Researcher: The surface in question belongs to redox-active disulfide protein 2, a bacterial protein, and the binder covering it is a nanobody. Both chains are numbered sequentially from their first residue.
Target sequence: MQIQVLGSGCPTCKKLFELTKQAVAELDLKTEVEYVTDVSKIIEMSVMSSPVLAIDGKPVLLGFLPDIEKIKSILSSGKKTEVKPSKCCCGGKC
Starting nanobody: DVQLQASGGGSVQAGGSLRLSCVASQNLSDSTDLGWYRQVPGSQRERVALIYRTIIRYAGSVEGRFTISRDNAKNSIYLQMNNLKPEDSAVYYCRAQDMRAYWGQGTQVTVSS

Structure prediction before any mutation:
Amino acid sequence: MQIQVLGSGCPTCKKLFELTKQAVAELDLKTEVEYVTDVSKIIEMSVMSSPVLAIDGKPVLLGFLPDIEKIKSILSSGKKTEVKPSKCCCGGKC
Amino acid sequence: DVQLQASGGGSVQAGGSLRLSCVASQNLSDSTDLGWYRQVPGSQRERVALIYRTIIRYAGSVEGRFTISRDNAKNSIYLQMNNLKPEDSAVYYCRAQDMRAYWGQGTQVTVSS
Repeated sequence: MQIQVLGSGCPTCKKLFELTKQAVAELDLKTEVEYVTDVSKIIEMSVMSSPVLAIDGKPVLLGFLPDIEKIKSILSSGKKTEVKPSKCCCGGKC
Repeated sequence: DVQLQASGGGSVQAGGSLRLSCVASQNLSDSTDLGWYRQVPGSQRERVALIYRTIIRYAGSVEGRFTISRDNAKNSIYLQMNNLKPEDSAVYYCRAQDMRAYWGQGTQVTVSS
């Protein structure tokens, strides 16, 4: 599993990187988190937003700062976990 | 750039102890993750210990025998290795990462049976 945070070095990008390292450590994953500033990589993933969390070269979070539980959920599945919107917490009560 | 200087390796008989040290050339922030890795020739480098803020993790093969620690005043991280076994013989590397990852040059640990 390859975990990358892509960004321009802004405070939000740095915070995502720190939260991602925290999540990886808390889950005891044996991989390192890479911070990538290469604009060509961002364009290659067909994203126009930063920061980006990417797993195995595919973006899974774009342009916002999630809480750590969201990051841990994505990482713990061991695959891309684009959470299905149809799993609404509001089955009559959102 | 951060430079890391690892030391403390050597030869020891099985059951013995060694303490590895790694000194950084610059202050390490609390957002820097720190670790010890080892590599046997012909194998991939493996992580044996990690410390990140209050989180400490060990490889299963060393848990209970190795202890990672840091001393922020000395910009240093340590690996206390107890009850050493011949299979612990390797080159040990320290690693520090904030935005970039930095590696020490390695220190040889040899455990004779």
What does the nanobody cover?

Modeller: It covers one face of a target helix, from Phe17 to Glu26, the loop after it (Asp28 to Lys30), and the strand residues Glu32, Val33 and Tyr35. That surface mixes oily spots (Phe17, Ala25, Tyr35) with charges: acidic Glu18, Glu26, Asp28 and Glu32, basic Lys21 and Lys30. All three binder loops take part, helped by framework residues Tyr37 and Arg47. Nothing here is measured in a lab: the structures are computed, and each effect is called from how a structure prediction model rates the interface. Each candidate is compared with the reference, the best design so far.

Researcher: The first candidate combines Asp33Tyr in CDR1 with Tyr52Glu and Ile55Lys in CDR2. Binder Asp33 forms a salt bridge with target Lys21. Tyr52 hydrogen-bonds to the backbone of Glu18 and packs against Lys21 and Gln22, while Ile55 rests on Ala25 and Glu26. Does this variant bind the target less well than the reference?

Modeller: Yes, less well, by prediction, so the reference stays. The model finds no trustworthy placement for the variant, so there are no new contacts to read. One possible reason is that Glu52 puts a negative charge near the target's Glu18, but the three changes can't be separated.

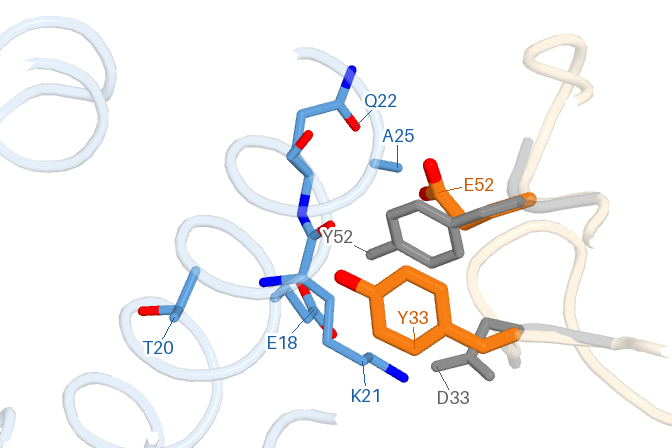
Close-up of Tyr52Glu and Asp33Tyr, laid onto the earlier design's pose, with target residues including Glu18, Lys21 and Gln22; old side chains are gray, new ones orange and the target's residues blue. Only one of the repeated predictions is pictured each time, with dashes for its possible hydrogen bonds; the discussion ignores those that don't recur across predictions.

Researcher: Next come Leu50Asn in CDR2 and Met99Tyr in CDR3. Leu50 packs on target Ala25, and Met99 sits against Phe17 and Tyr35. Pick the right word for the predicted binding: stronger or weaker?

Modeller: Weaker, by a wide predicted margin, and the reference is unchanged. Again the pose is too uncertain to interpret. Polar Asn50 probably suits Ala25 less than oily Leu50 does, though the pair leaves Met99Tyr's share open.

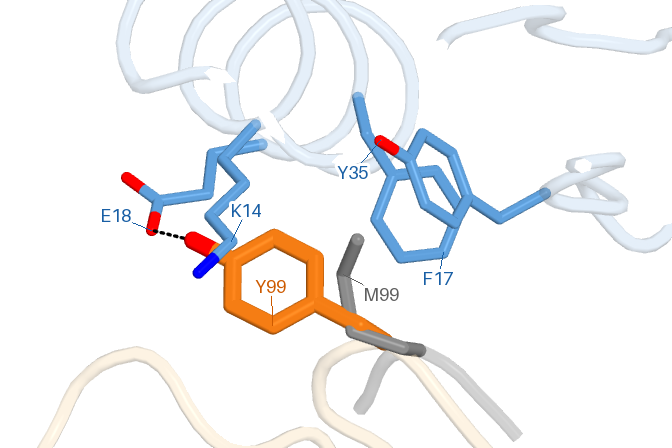
Close-up of Met99Tyr with target residues Lys14, Phe17, Glu18 and Tyr35.

Researcher: Now Ile55Phe with Arg57Ser, both in CDR2. Ile55 still covers Ala25 and Glu26. Arg57 hydrogen-bonds to the backbone of those same two target residues and packs on Asp28. In your view, is the variant a gain or a loss for predicted binding?

Modeller: Seemingly a loss, and a large one; the reference holds. No reliable arrangement emerges. Serine is short and uncharged, so it probably can't replace Arg57's reach and charge, but Ile55Phe may contribute too.

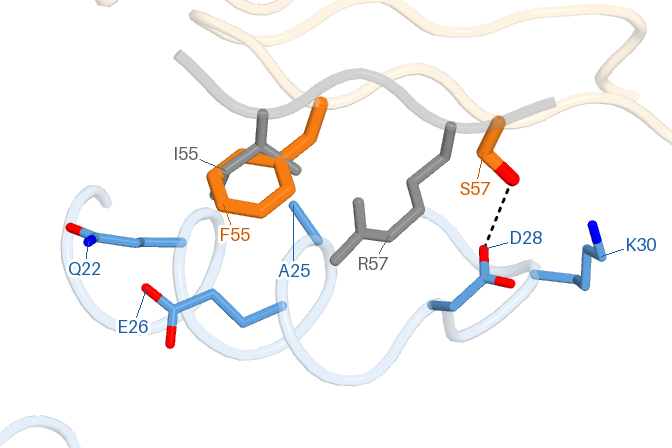
Close-up of Ile55Phe and Arg57Ser with target residues Gln22, Ala25, Glu26, Asp28 and Lys30.

Researcher: The next candidate carries Asp33Trp in CDR1 and Thr54Glu in CDR2. Asp33 has its salt bridge with target Lys21; Thr54 has no steady contact. What's the predicted verdict?

Modeller: Favorable: stronger predicted binding. Both changes enter the reference. Trp33 gives up the salt bridge but packs on Lys21, Val24, Ala25 and Glu32, and hydrogen-bonds to Glu32. Glu54 merely grazes Gln22. Binder Arg47 also gains a salt bridge with Glu32. The likely reason is that a large aromatic side chain covers more of this surface than a small acid.

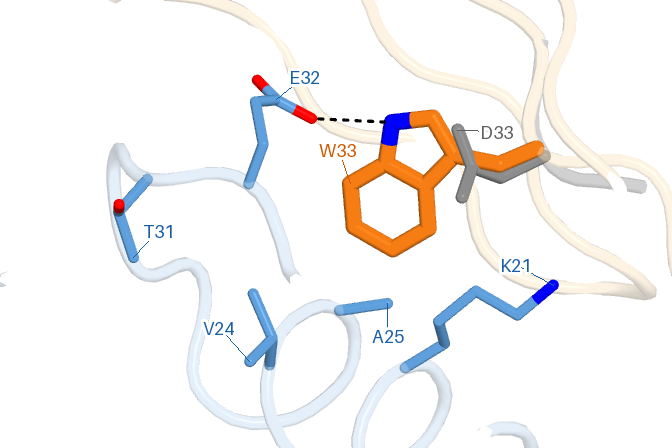
Close-up of Asp33Trp with target residues Lys21, Val24, Ala25, Thr31 and Glu32.

Researcher: Then Arg53Tyr in CDR2 with Gln97Val in CDR3. In the reference, Arg53 has only slight contact with target Gln22, whereas Gln97 packs on Phe17 and hydrogen-bonds to the backbone of Val33. Would the binder be expected to bind better or worse?

Modeller: Worse, apparently, in the prediction, so neither change is kept. Tyr53 makes just a light touch on Glu18, and Val97 has only loose contact with Phe17, Lys21, Glu32 and Val33. Arg47 swaps its Glu32 salt bridge for one with Asp28. A plausible reason is that valine's side chain can't hydrogen-bond as glutamine's does.

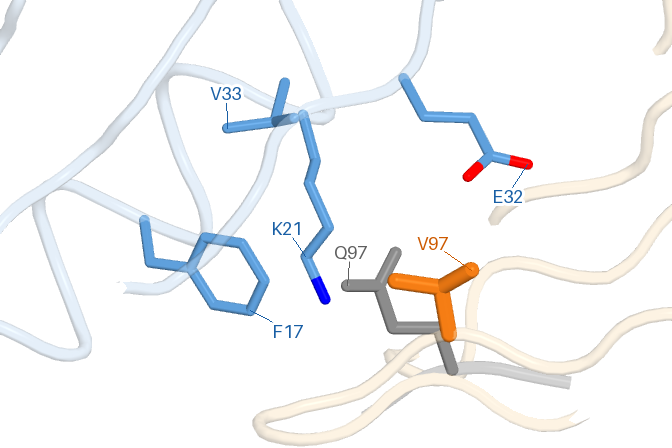
Close-up of Gln97Val with target residues Phe17, Lys21, Glu32 and Val33.

Researcher: Three CDR2 changes follow: Arg53Lys, Ile55Tyr and Arg57Trp. Arg53 is still marginal, Ile55 packs on target Ala25 and Glu26, and Arg57 holds the backbone of both while packing on Asp28. Does the variant bind less well than the reference?

Modeller: Yes, far less well, as modelled, and the reference stands. The predicted complex is too unsettled to give contacts. Trp57 lacks the positive charge that Arg57 brings close to Asp28, which may matter, but no single change can be blamed.

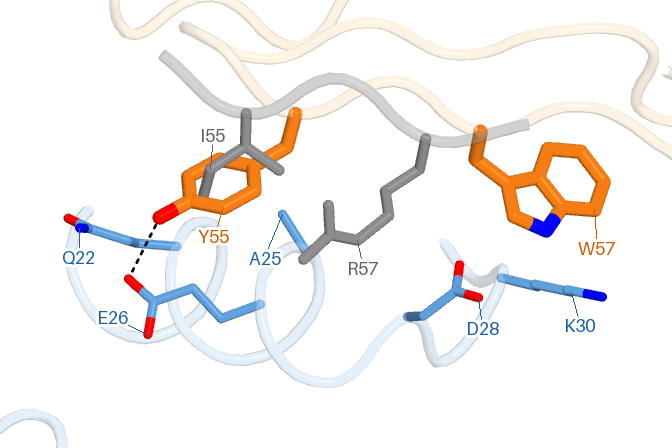
Close-up of Ile55Tyr and Arg57Trp with target residues Gln22, Ala25, Glu26, Asp28 and Lys30.

Researcher: Also in CDR2, Leu50Glu is paired with Tyr52Val. Leu50 packs on target Ala25; Tyr52 hydrogen-bonds to Glu18 and packs on Lys21, Gln22 and Ala25. Stronger or weaker?

Modeller: Weaker, with a large predicted drop, so nothing carries forward. No dependable pose is available. Glu50 would set a charge against oily Ala25, and that is a likely problem; losing Tyr52 could be another.

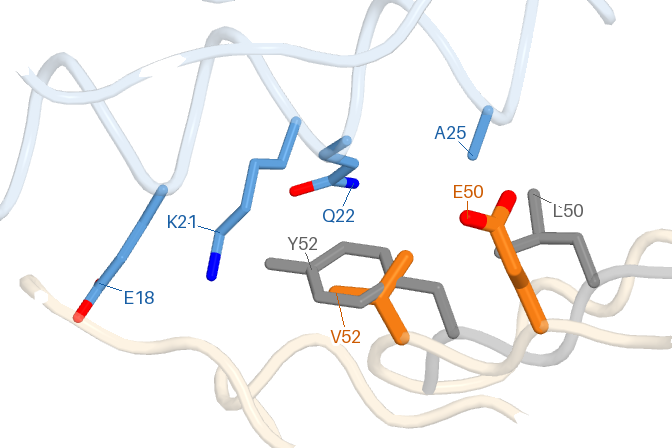
Close-up of Tyr52Val and Leu50Glu with target residues Glu18, Lys21, Gln22 and Ala25.

Researcher: This candidate has Trp33Glu, Glu54Ser and Ile55Val. Trp33 packs on target Lys21, Val24, Ala25 and Glu32 and hydrogen-bonds to Glu32. Glu54 brushes Gln22, and Ile55 covers Ala25 and Glu26. A gain or a loss for predicted binding?

Modeller: Seemingly a loss; the reference keeps Trp33, Glu54 and Ile55. Glu33 has only slight contact with Lys21, and Ser54 has none that lasts. Val55 retains both of its neighbors. Arg47 loses its salt bridge with Glu32. The likeliest reason is the loss of Trp33's broad aromatic packing.

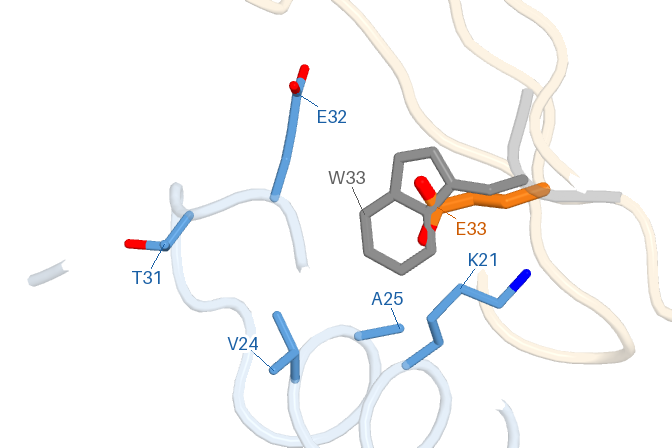
Close-up of Trp33Glu with target residues Lys21, Val24, Ala25, Thr31 and Glu32.

Researcher: Next are Arg53Pro and Ala59Val in CDR2, and Asp98Trp in CDR3. Arg53 is marginal, Ala59 has no steady contact, and Asp98 makes a hydrogen bond from its backbone to target Lys21. The predicted verdict?

Modeller: Unfavorable: weaker predicted binding, and the reference remains. Pro53 and Val59 make no lasting contact, while Trp98 keeps the backbone hydrogen bond. Elsewhere, Ser31 loses its backbone hydrogen bond to Lys21 and Tyr52 leaves Ala25. The contacts don't show which change causes this.

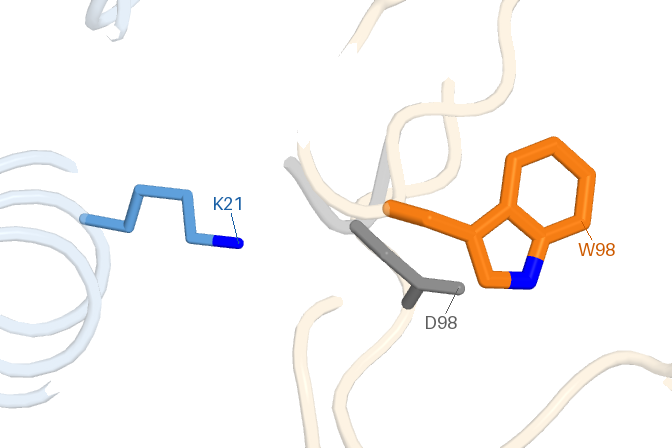
Close-up of Asp98Trp with target residue Lys21.

Researcher: Now Ile55Thr in CDR2 with Asp98Glu and Met99Tyr in CDR3. Ile55 packs on target Ala25 and Glu26, Asp98 offers its backbone to Lys21, and Met99 packs on Lys14, Phe17 and Tyr35. Better or worse, by prediction?

Modeller: Better, as predicted, and all three changes join the reference. Thr55 keeps its packing and adds a hydrogen bond to Gln22. Tyr99 likewise keeps its neighbors and adds a hydrogen bond to Glu18. Glu98 preserves the backbone bond. Polar groups gained without losing packing may explain the result, though the shares are unknown. Met99Tyr also appeared beside Leu50Asn in a losing candidate, so its setting may matter.

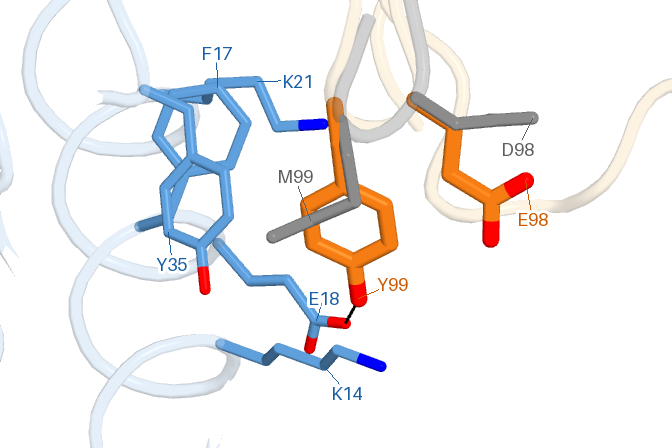
Close-up of Met99Tyr and Asp98Glu with target residues Lys14, Phe17, Glu18, Lys21 and Tyr35.

Researcher: Then Thr55Met and Gln97Ile. Thr55 hydrogen-bonds to target Gln22 and packs on Ala25 and Glu26. Gln97 packs on Phe17, bonds through its side chain to the backbone of Val33, and through its own backbone to Lys21. Does this variant bind less well?

Modeller: Yes, much less well in the prediction; the reference is untouched. Met55 still packs on Gln22, Ala25 and Glu26 but loses the hydrogen bond. Ile97 now packs only on Glu32. Isoleucine's side chain can't hydrogen-bond, a probable part of the loss.

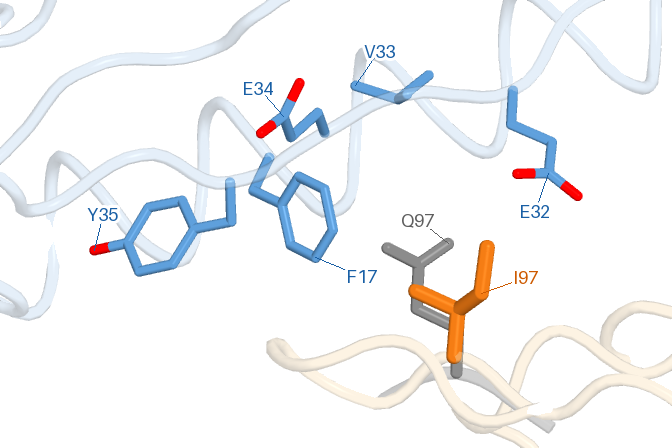
Close-up of Gln97Ile with target residues Phe17, Glu32, Val33, Glu34 and Tyr35.

Researcher: Arg57Glu and Tyr99Arg come together next. Arg57 holds the backbone of target Ala25 and Glu26 and packs on Glu26 and Asp28. Tyr99 packs on Lys14, Phe17 and Tyr35 and hydrogen-bonds to Glu18. Stronger or weaker?

Modeller: Weaker, and by a large predicted margin, so both old residues stay. The model can't settle on a pose. Glu57 would bring negative charge toward Glu26 and Asp28, so repulsion is a fair inference, with Tyr99Arg's part unresolved.

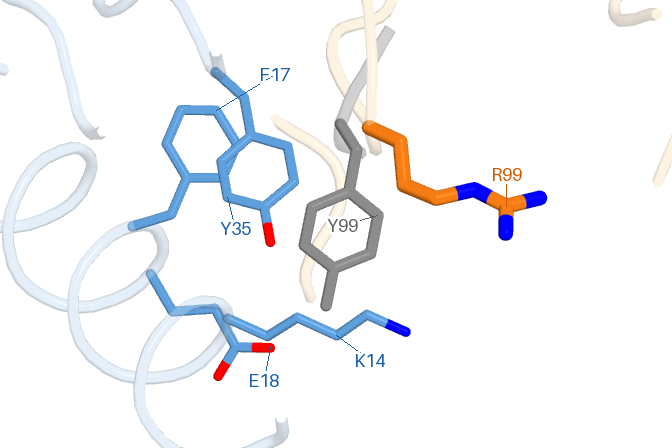
Close-up of Tyr99Arg, laid onto the earlier design's pose, with target residues Lys14, Phe17, Glu18 and Tyr35.

Researcher: This one has Ser31Tyr and Trp33Met in CDR1 plus Tyr58Phe in CDR2. Ser31 hydrogen-bonds to target Glu18 and, through its backbone, to Lys21. Trp33 packs on Lys21, Val24, Ala25 and Glu32; Tyr58 lies loosely near Asp28 and Lys30. Gain or loss?

Modeller: Seemingly a loss, a large one by prediction, and the reference is kept. Tyr31 has no steady contact, Met33 packs on Lys21 alone, and Phe58 only skims Asp28. Arg47's salt bridge with Glu32 goes too. Methionine, smaller and not aromatic, probably can't cover what Trp33 does.

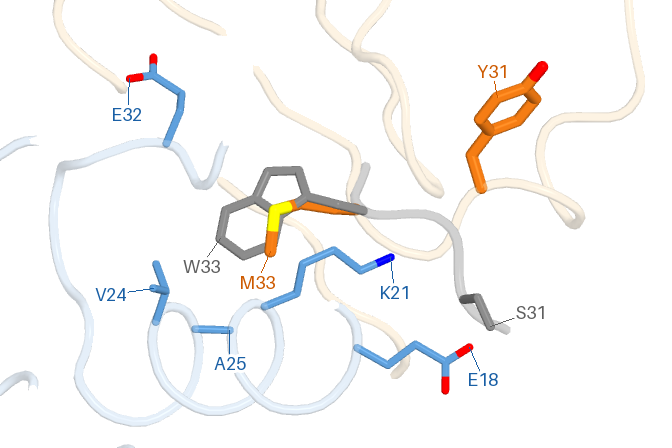
Close-up of Trp33Met and Ser31Tyr with target residues Glu18, Lys21, Val24, Ala25 and Glu32.

Researcher: Next, Ala59Asp with Gln97Ala. Ala59 is without steady contact; Gln97 has its packing on target Phe17 and its hydrogen bonds to Lys21 and the Val33 backbone. The predicted verdict?

Modeller: Unfavorable: much weaker predicted binding, with no change to the reference. Asp59 barely reaches Lys30, and Ala97 holds nothing steadily. Glu98 also loses its backbone bond to Lys21. Alanine is probably too small and nonpolar to do glutamine's work.

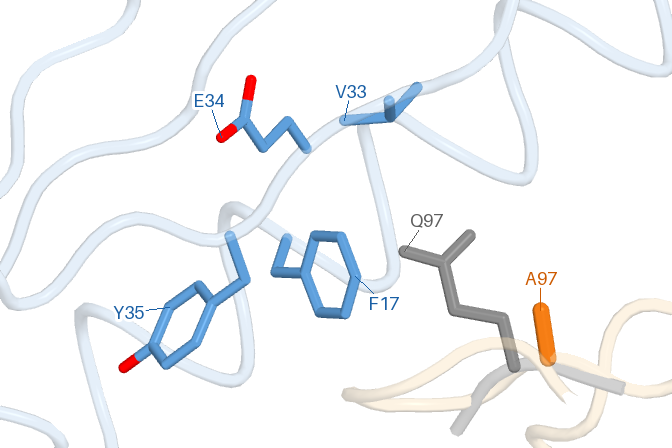
Close-up of Gln97Ala with target residues Phe17, Val33, Glu34 and Tyr35.

Researcher: Trp33Met returns, now with Glu98Trp. Trp33 has its four packing partners on the target, and Glu98 its backbone bond to Lys21. Better or worse?

Modeller: Worse, apparently, by prediction, so the reference stays. Met33 again packs only on Lys21, while Trp98 keeps the backbone bond. Arg95 takes over the salt bridge with Glu32 from Arg47, and Gln97 no longer packs on Phe17. Reduced coverage at position 33 is the likelier reason.

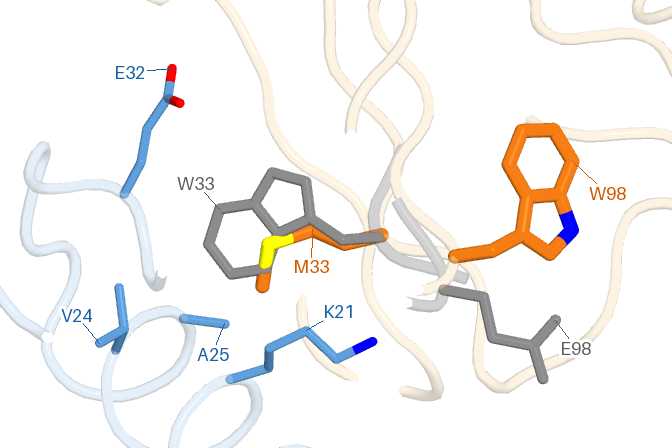
Close-up of Trp33Met and Glu98Trp with target residues Lys21, Val24, Ala25 and Glu32.

Researcher: Asp30Ile and Ser31Asn, both in CDR1, make up this candidate. Asp30 has no steady contact. Ser31 hydrogen-bonds to target Glu18 and uses its backbone to bond Lys21. Does the variant bind less well than the reference?

Modeller: No, it binds better, as predicted, and both changes are adopted. Asn31 keeps both hydrogen bonds and also packs on Glu18; Ile30 still touches nothing steadily. Arg53 loses a salt bridge with Glu18. Asparagine is larger than serine yet still polar, which may help, but Asp30Ile's share is unclear.

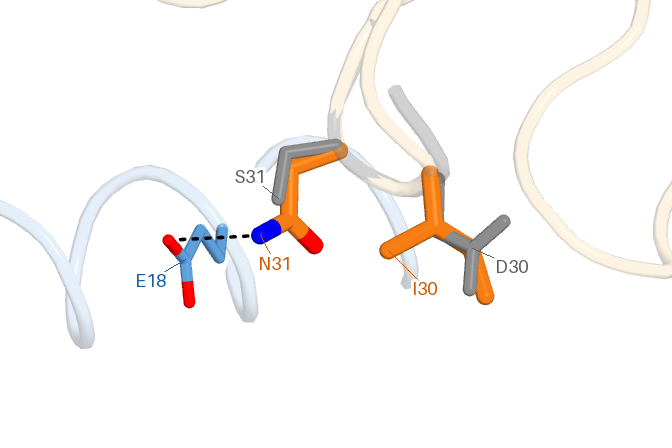
Close-up of Ser31Asn and Asp30Ile with target residue Glu18.

Researcher: Which design is best overall?

Modeller: This last reference, with Asp30Ile, Ser31Asn, Asp33Trp, Thr54Glu, Ile55Thr, Asp98Glu and Met99Tyr. Its predicted binding is far stronger than the start's, though confidence in the interface is only moderate.
Final nanobody: DVQLQASGGGSVQAGGSLRLSCVASQNLSINTWLGWYRQVPGSQRERVALIYRETIRYAGSVEGRFTISRDNAKNSIYLQMNNLKPEDSAVYYCRAQEYRAYWGQGTQVTVSS

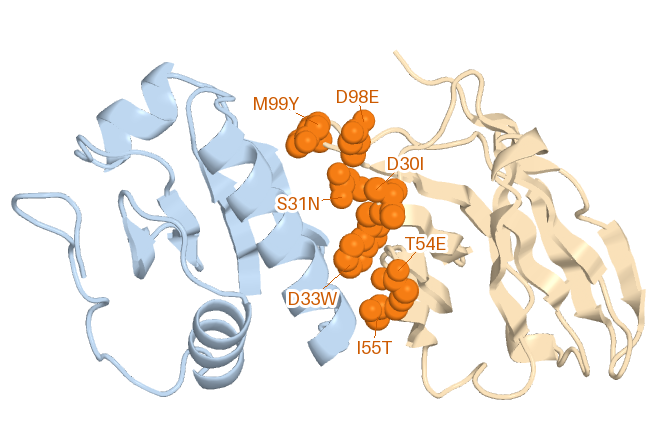
The whole final complex, with the target pale blue, the binder pale orange and the side chains that differ from the start shown as orange spheres.

Researcher: What does this target want from a binder?

Modeller: The predictions favor a broad aromatic at position 33, where Trp outdoes Asp, Glu and Met in the candidates tried, over Lys21, Val24, Ala25 and Glu32. They favor keeping Gln97, which both packs and hydrogen-bonds; Val, Ile and Ala all sit in losing candidates. Arg57 looks just as valuable beside Glu26 and Asp28, since Ser, Trp and Glu each come with large losses. Oily Leu50 against Ala25 and Tyr52 near Glu18 and Lys21 also seem worth keeping.

Small polar residues suit positions 31 and 55, with Asn and Thr in the best design, and Tyr99 combines packing on Phe17 with a hydrogen bond to Glu18. What to avoid is acid at 50, 52 or 57, and trading Trp33 or Gln97 for a smaller nonpolar residue. Arg47's salt bridge with Glu32 disappears in several losing candidates, but Arg47 itself is never changed. Nearly every lesson keeps some doubt, because the changes always came in groups.